A minibinder against a PadR family regulator from Ignisphaera

We start with a 94-residue minibinder of three helices, lying against a PadR family transcriptional regulator from Ignisphaera. No experiment stands behind what follows: the structures and the effects on binding are all predictions.

Here is the target: MTRSTKHLDETRSIIDIEFLLVNVRGFFRDLVLYTIAKLGKAYGYAIRRFISQNMRIYVPSSGILYPTLHELEKEGLLKSSTEGKRRVYMLTEKGCEYLSIRIESIEKMIRKISRTIELMEYVGFKELFETLKKLWELEVEPPKPVLDAIKVKIMEINAILSELLRSPPTSTNISNPATSTP

And here is the starting binder: DLGFIVFLFGAAFVVAARDEWEEAQEELDELDEEFESDDDMDQDEYEKRASEIYNSHREALLDIAEFLASLFGAIYGPEVYELFKRLGEYFFGQ

Predicted structure:
């Protein structure tokens, strides 16, 4: 998209950022409801642990989780009780209905996130990010021959991935090769 | 577009911060076991100690977030850098 008017583009960017932050917060709220549904009832530690262990998604600090639980209770989506030393949360009927509308999209997003993380780790991004961060901290300036070598490798990676766009190995339309002629 | 960039940033953060995050979770797991077995620890003390564990990892996690915000900002522009700084503050700031 070409930016022809800087003034309008800046206004649109600010709105887009705020809209996106609202959506990120909304997904976290949905994730909390989903987690409580899976556990049946849960206290804050159990929610945090389930999300990090089973979804590999970063769990916010206590300063985000407990206000979120309070807001969801205030909205009537959760209810709480005390069991021993812990405050335990569970979905209300309203919460279950709210979640049922969203559960397929939530599960789809979780699978998409988990798959992306697994692929990034498989191909070596963890080690790459560690190396890049160290170079960035030390303010290393790679010599041009090193940059040229890296450029060649990135071009090769892009060529490999671009081939998937032309001939996907999975979900290939079986109808395309045999039925595309009139 | 911006949704995909945020998705990719989130995935990259989980990958880059894996070891730091898992260390924090192990410490929180140990605290939870102590809470269950220690009749003298109440909920307020538990939450205070949990917050201290998070705070001990906060600087390292923010350093990783700053690195990735810088990387994505170099690729996609300063608005993306600012977005990811704000996301970091939302998740790790108090």
């Amino acid at each position: 998209m070409t930016r022809s008017t800087k003034h309008l583009d800046e206004t649109r960017s600010i709105i887009d950022i705020e809209f996106l932050l609202v959506n990120v917060r909304g997904f976290f709220r949905d994730l909390v409801l989903y987690t409580i549904a899976k556990l049946g009832k849960a206290y804050g530690y159990a929610i945090r642990r389930f999300i990090s262990q089973n979804m590999r998604i970063y769990v916010p600090s206590s300063g985000i989780l407990y206000p979120t639980l309070h807001e969801l209770e205030k909205e009537g989506l959760l209810k709480s009780s005390t069991e021993g030393k812990r405050r335990v949360y569970m979905l209300t009927e309203k919460g279950c209905e709210y979640l049922s509308i969203r559960i397929e999209s939530i599960e789809k997003m979780i699978r998409k996130i988990s798959r992306t993380i697994e692929l990034m780790e498989y191909v070596g991004f963890k080690e790459l990010f560690e190396t890049l961060k160290k170079l960035w901290e030390l303010e290393v300036e790679p010599p041009k021959p090193v940059l040229d070598a890296i450029k060649v490798k990135i071009m090769e990676i892009n060529a490999i991935l671009s081939e998937l766009l032309r001939s996907p190995p999975t979900s290939t339309n079986i109808s395309n090769p045999a039925t595309s002629t009139p | 577009d911006l949704g995909f960039i945020v998705f990719l940033f989130g995935a990259a953060f989980v990958v880059a911060a894996r070891d730091e995050w898992e260390e924090a979770q192990e410490e929180l797991d140990e605290l939870d076991e102590e809470f269950e077995s220690d009749d003298d620890m109440d909920q307020d003390e538990y939450e205070k100690r949990a917050s201290e564990i998070y705070n001990s990892h906060r600087e390292a996690l923010l350093d990783i977030a700053e690195f990735l915000a810088s990387l994505f900002g170099a690729i996609y522009g300063p608005e993306v850098y600012e977005l990811f700084k704000r996301l970091g503050e939302y998740f790790f700031g108090q």

The binder's first helix does much of the touching. Its Phe7, Val14 and Val15 meet a largely hydrophobic surface that includes target Ile113, Ile117 and Phe129, while its acidic far end faces target Arg49 and Arg86. The second helix reaches target Trp136, and the third covers target Ile17, Leu20 and Leu21. Each trial changes the best binder so far, which we call the reference.

We first modify the binder through Asp29 to Glu, Leu71 to Arg and Arg86 to His, and its predicted affinity falls sharply. Asp29 had a hydrogen bond to target Tyr45 and a salt bridge to target Arg49, Leu71 grazed target Phe129, and Arg86 rested on target Ile17. The variant cannot be placed reliably on the target, so we have no new contacts to read. A charge near a hydrophobic surface may be costly, but we cannot single it out.

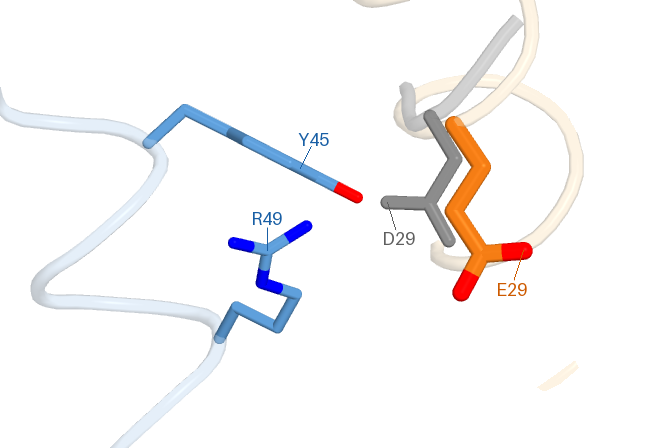
Asp29 to Glu by target Tyr45 and Arg49, with the old side chain gray, the new one orange and target residues blue. Only one of the repeated predictions is pictured each time, with dashes for its possible hydrogen bonds; the text follows the consensus of the predictions, so the two can differ.

With Trp21 to Phe, in the first helix, the modelled interaction benefits. Tryptophan touched target Ser52, Tyr58 and Val59; phenylalanine settles on Tyr58. Further along, binder Asp29 and Asp32 give up bonds to target Tyr45 and Arg86, and join Gln25 in bonding to target Arg48. Perhaps the smaller ring lets the helix seat better. This becomes the reference.

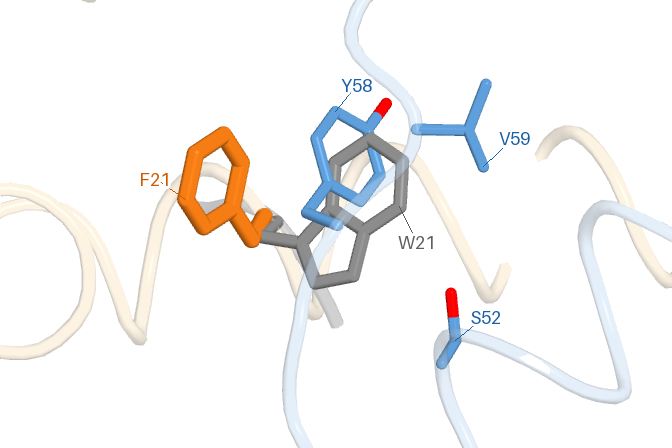
Trp21 to Phe, with target Ser52, Tyr58 and Val59.

The variant with Phe21 to Tyr, Glu36 to Asp and Ser70 to Ala behaves, in prediction, as a weaker binder. Tyr21 still meets target Tyr58, and Ala70 target Trp136. But the shorter Asp36 loses its hydrogen bond to target Tyr45, and the bonds just formed with target Arg48 disappear. That polar rearrangement may be the cost.

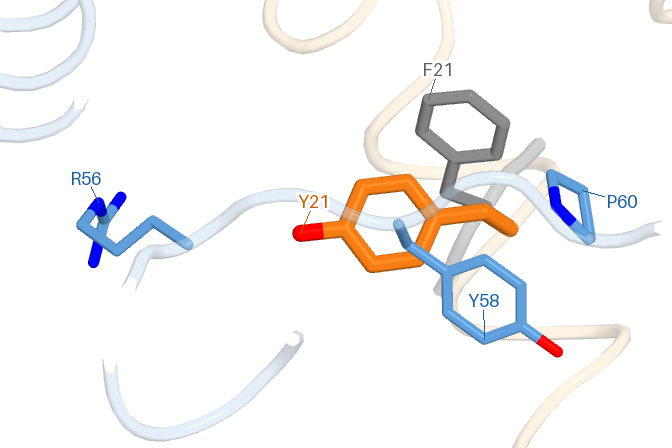
Phe21 to Tyr, with target Arg56, Tyr58 and Pro60.

Next we evaluate Ala65 to Ser, which is expected to bind about as strongly as the reference. Neither side chain at this second-helix position makes lasting contact with the target, which fits. We keep alanine.

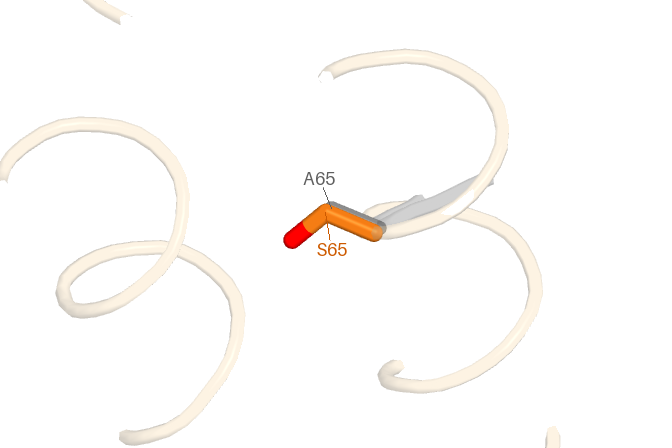
Ala65 to Ser, with no target residue near enough to draw.

For Gly10 to Phe, Tyr46 to His and Phe84 to Leu together, computed affinity comes out ahead. Glycine offered no side chain, whereas Phe10 reaches from the first helix to target Ile57, Tyr58 and Ile113. His46 loosens the contact with target Tyr45, and position 84 makes no steady contact either way. Filling a hydrophobic gap is the likeliest explanation, though it is not isolated. All three changes enter the reference.

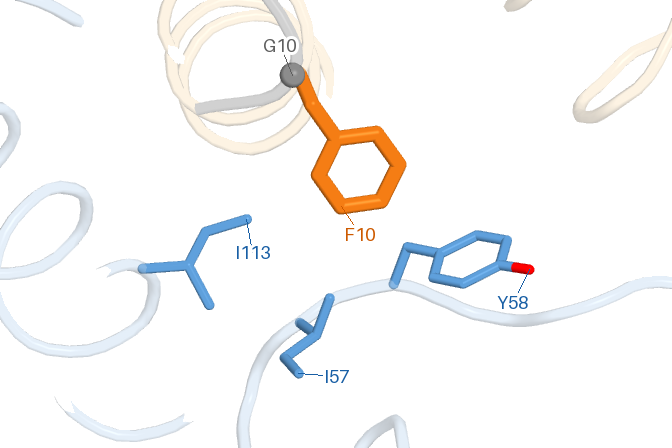
Gly10 to Phe, with target Ile57, Tyr58 and Ile113.

We now introduce Phe21 to Asp, Asp39 to Ser and Arg86 to Tyr, and predicted affinity falls. Asp21 gains a salt bridge to target Arg48 but leaves target Val59. Tyr86 trades a salt bridge with target Glu18 for packing on target Leu21, and loop residue 39 loses a faint touch on target Lys85. Binder Phe10 also loses its packing, which the new charge pair seemingly cannot repay.

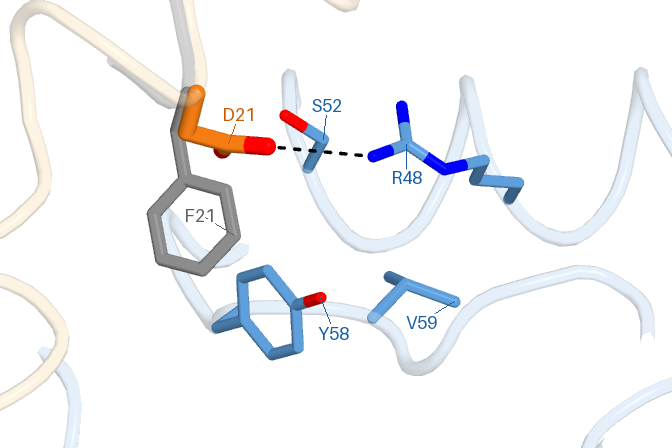
Phe21 to Asp, with target Arg48, Ser52, Tyr58 and Val59.

Under Glu36 to Ala, Tyr90 to Ile and Phe92 to Tyr, the modelled interaction is essentially unaffected. Ala36 drops the hydrogen bond to target Tyr45, Ile90 only brushes target Arg25 and Ile64, and Tyr92 stays on target Tyr58. Either these contacts matter little, or a new bond from the backbone of binder Phe91 to target Ser61 compensates. The reference stands.

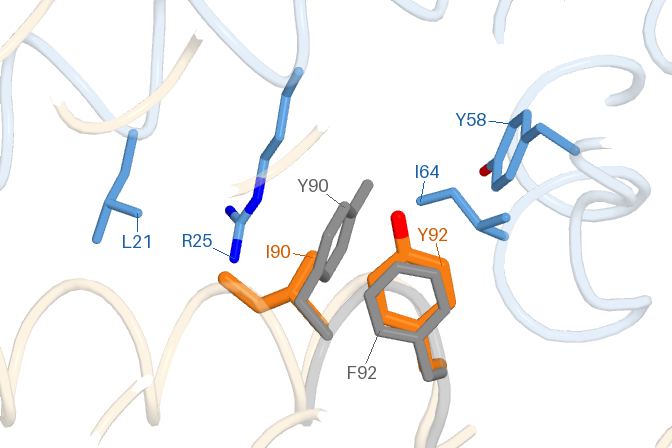
Tyr90 to Ile and Phe92 to Tyr, with target Leu21, Arg25, Tyr58 and Ile64.

The variant carrying Phe10 to Tyr, Asp63 to Gly and Arg86 to Gln is predicted to be a poorer binder. Tyr10 adds a hydrogen bond to the backbone of target Tyr58 but leaves target Ile57, and Gln86 loses the bridge to target Glu18. Position 63 only skims target Lys133 in either form, though glycine could destabilize the second helix.

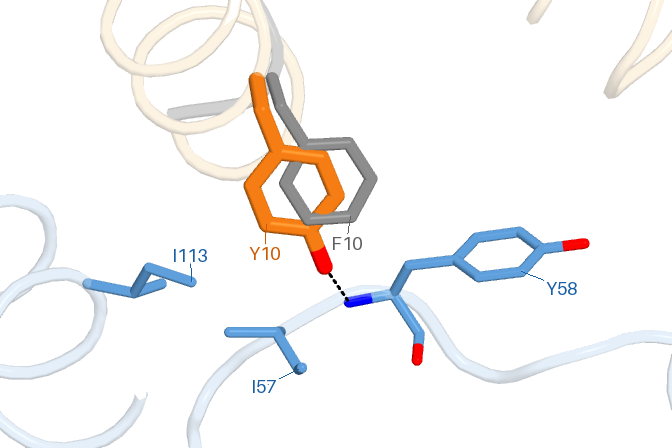
Phe10 to Tyr, with target Ile57, Tyr58 and Ile113.

We evaluate Phe10 to Lys, Leu28 to Phe and Ser51 to Ala, and the model has this binding more weakly than the reference. Phe28 extends its packing from target Arg48 to Tyr45 and Val59, and position 51 stays marginal. Lys10, however, keeps only target Ile113. A flexible, charged chain probably substitutes poorly for a ring in that greasy site.

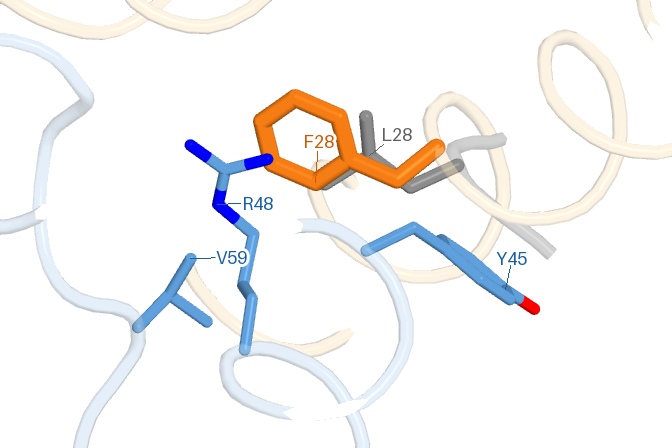
Leu28 to Phe, with target Tyr45, Arg48 and Val59.

With Phe10 to Leu, Ala16 to Val and Gln43 to Lys, expected affinity comes out behind. Leu10 has no stable contact, suggesting that being hydrophobic is not enough here. Val16 stays on target Phe129, but binder Val15 loses that partner. And where Gln43 bonded to the backbone of target Arg87, lysine brings a positive charge close to that arginine. Any of these could contribute.

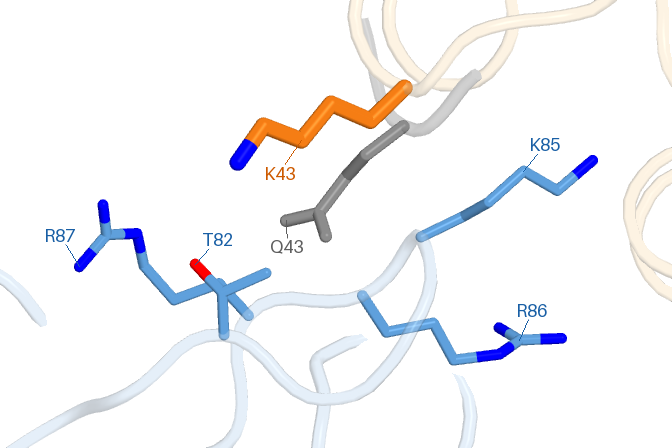
Gln43 to Lys, with target Thr82, Lys85, Arg86 and Arg87.

We change Arg86 to Lys alone, in the third helix, and predicted affinity holds steady. The salt bridge to target Glu18 goes and nothing replaces it. So that bridge looks dispensable, and its loss is unlikely to explain the earlier declines. We keep arginine.

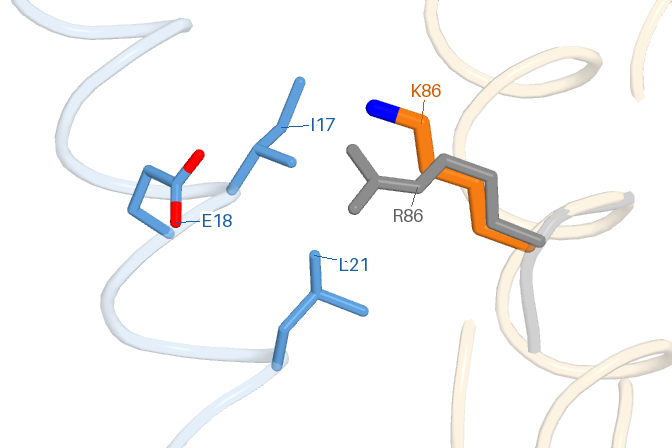
Arg86 to Lys, with target Ile17, Glu18 and Leu21.

With Phe10 to Tyr, Gln43 to Tyr and Phe91 to Leu, the computed interaction suffers. This time Tyr10 keeps phenylalanine's partners as well as bonding to the backbone of target Tyr58. But Tyr43 loses the hold on target Arg86 and Arg87, and Leu91 scarcely reaches target Val24 and Tyr58. The cost may therefore lie outside position 10.

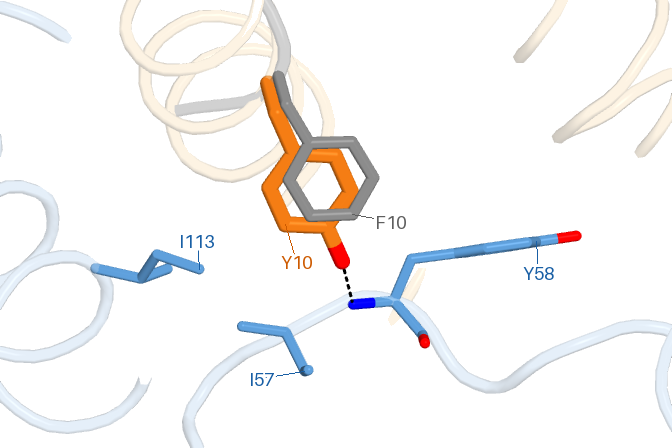
Phe10 to Tyr, with target Ile57, Tyr58 and Ile113.

Variant Ser70 to Trp is modelled as roughly equivalent to the reference. Both side chains lie against target Trp136, and the large ring finds no further partner. Extra bulk apparently buys nothing here, so serine stays.

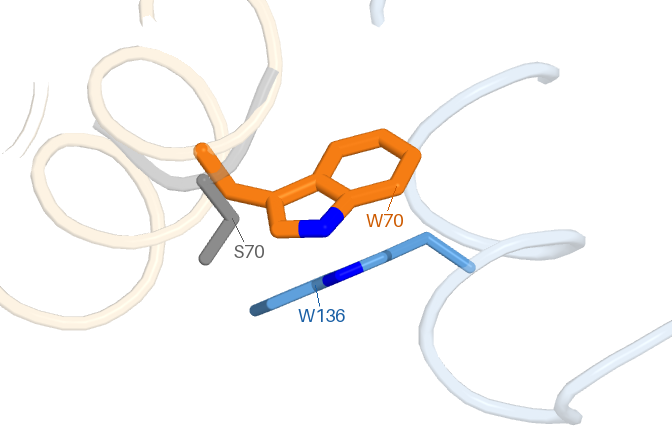
Ser70 to Trp, with target Trp136.

We evaluate Val14 to Ala, Arg18 to Phe and Phe67 to Tyr, and expect far weaker binding than the reference. Ala14 lets go of target Ile57, Phe18 cannot form the salt bridge to target Glu121, and Tyr67 loses target Lys133. Binder Phe10 also slips from its site. The central interface seems to be disturbed at several points at once.

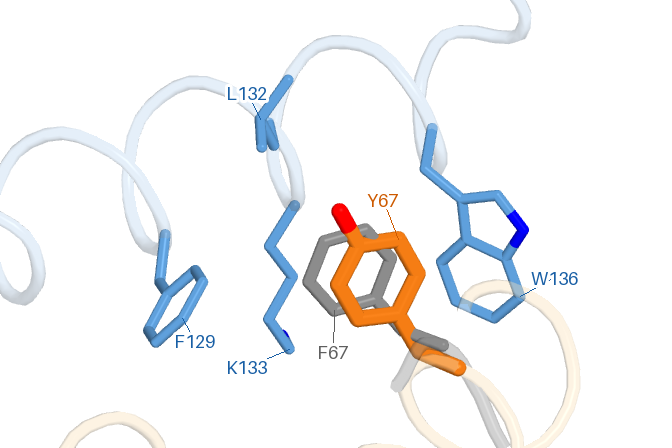
Phe67 to Tyr, with target Phe129, Leu132, Lys133 and Trp136.

For Leu28 to Tyr, predicted affinity comes out about even. The ring keeps target Arg48 and adds Val59, but binder Tyr54 loses that same valine and Phe10 loses target Ile57. Gains and losses may cancel, and we retain leucine.

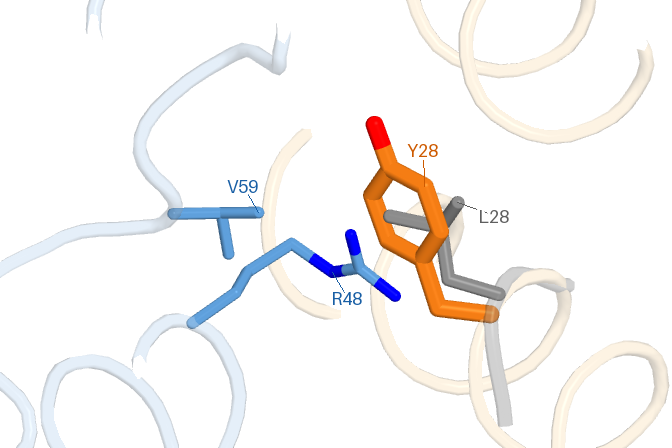
Leu28 to Tyr, with target Arg48 and Val59.

We modify the first helix through Ala11 to Phe, Arg18 to Ser and Asp19 to Glu, and computed affinity drops steeply. Phe11 packs on target Ile113, Thr116, Ile117 and Met120, yet binder Phe7 loses target Lys112 and Thr116, which suggests crowding. Glu19 preserves the bridge to target Lys126, while Ser18 loses the one to target Glu121. Removing Arg18 again accompanies a large decline, though never as the only change.

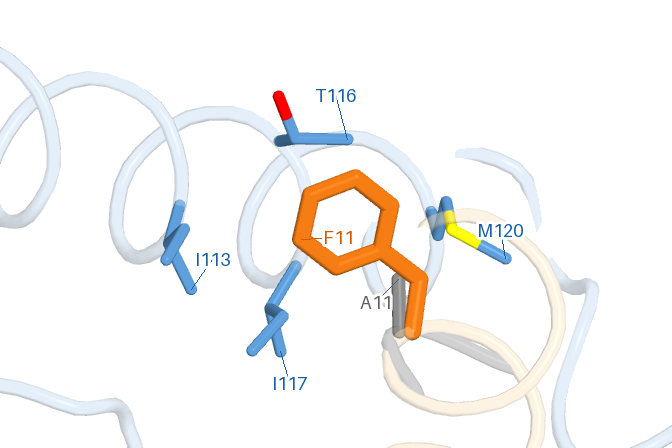
Ala11 to Phe, with target Ile113, Thr116, Ile117 and Met120.

The best design, then, carries Gly10 to Phe, Trp21 to Phe, Tyr46 to His and Phe84 to Leu. It has a confidently modelled interface and is predicted to bind far better than the start.

Here is its sequence: DLGFIVFLFFAAFVVAARDEFEEAQEELDELDEEFESDDDMDQDEHEKRASEIYNSHREALLDIAEFLASLFGAIYGPEVYELLKRLGEYFFGQ

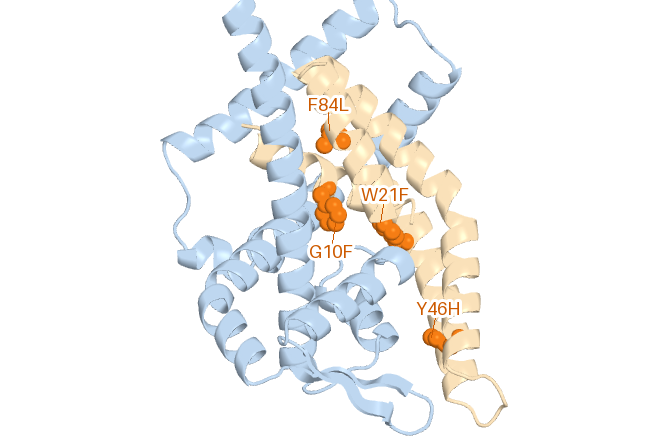
The final complex, with the target pale blue, the binder pale orange and the changed side chains as orange spheres.

What does this target want? The predictions favor a well-fitted hydrophobic face on the binder's first helix: Phe10 among target Ile57, Tyr58 and Ile113, Phe21 rather than tryptophan on target Tyr58, and Phe7, Val14 and Val15 along the surface from target Met109 to Phe129. With less certainty, since changes came in groups, they favor a small residue at binder position 11, Arg18 paired with target Glu121, Gln43 by target Arg87, and phenylalanine at 67 and 91, on target Trp136 and Val24 respectively.

They give no reward for added bulk at binder positions 28 or 70, and little weight to the salt bridge from binder Arg86. And they suggest avoiding charges at 10 and 21, a positive side chain beside target Arg87, and any new contact that comes at the price of the central packing.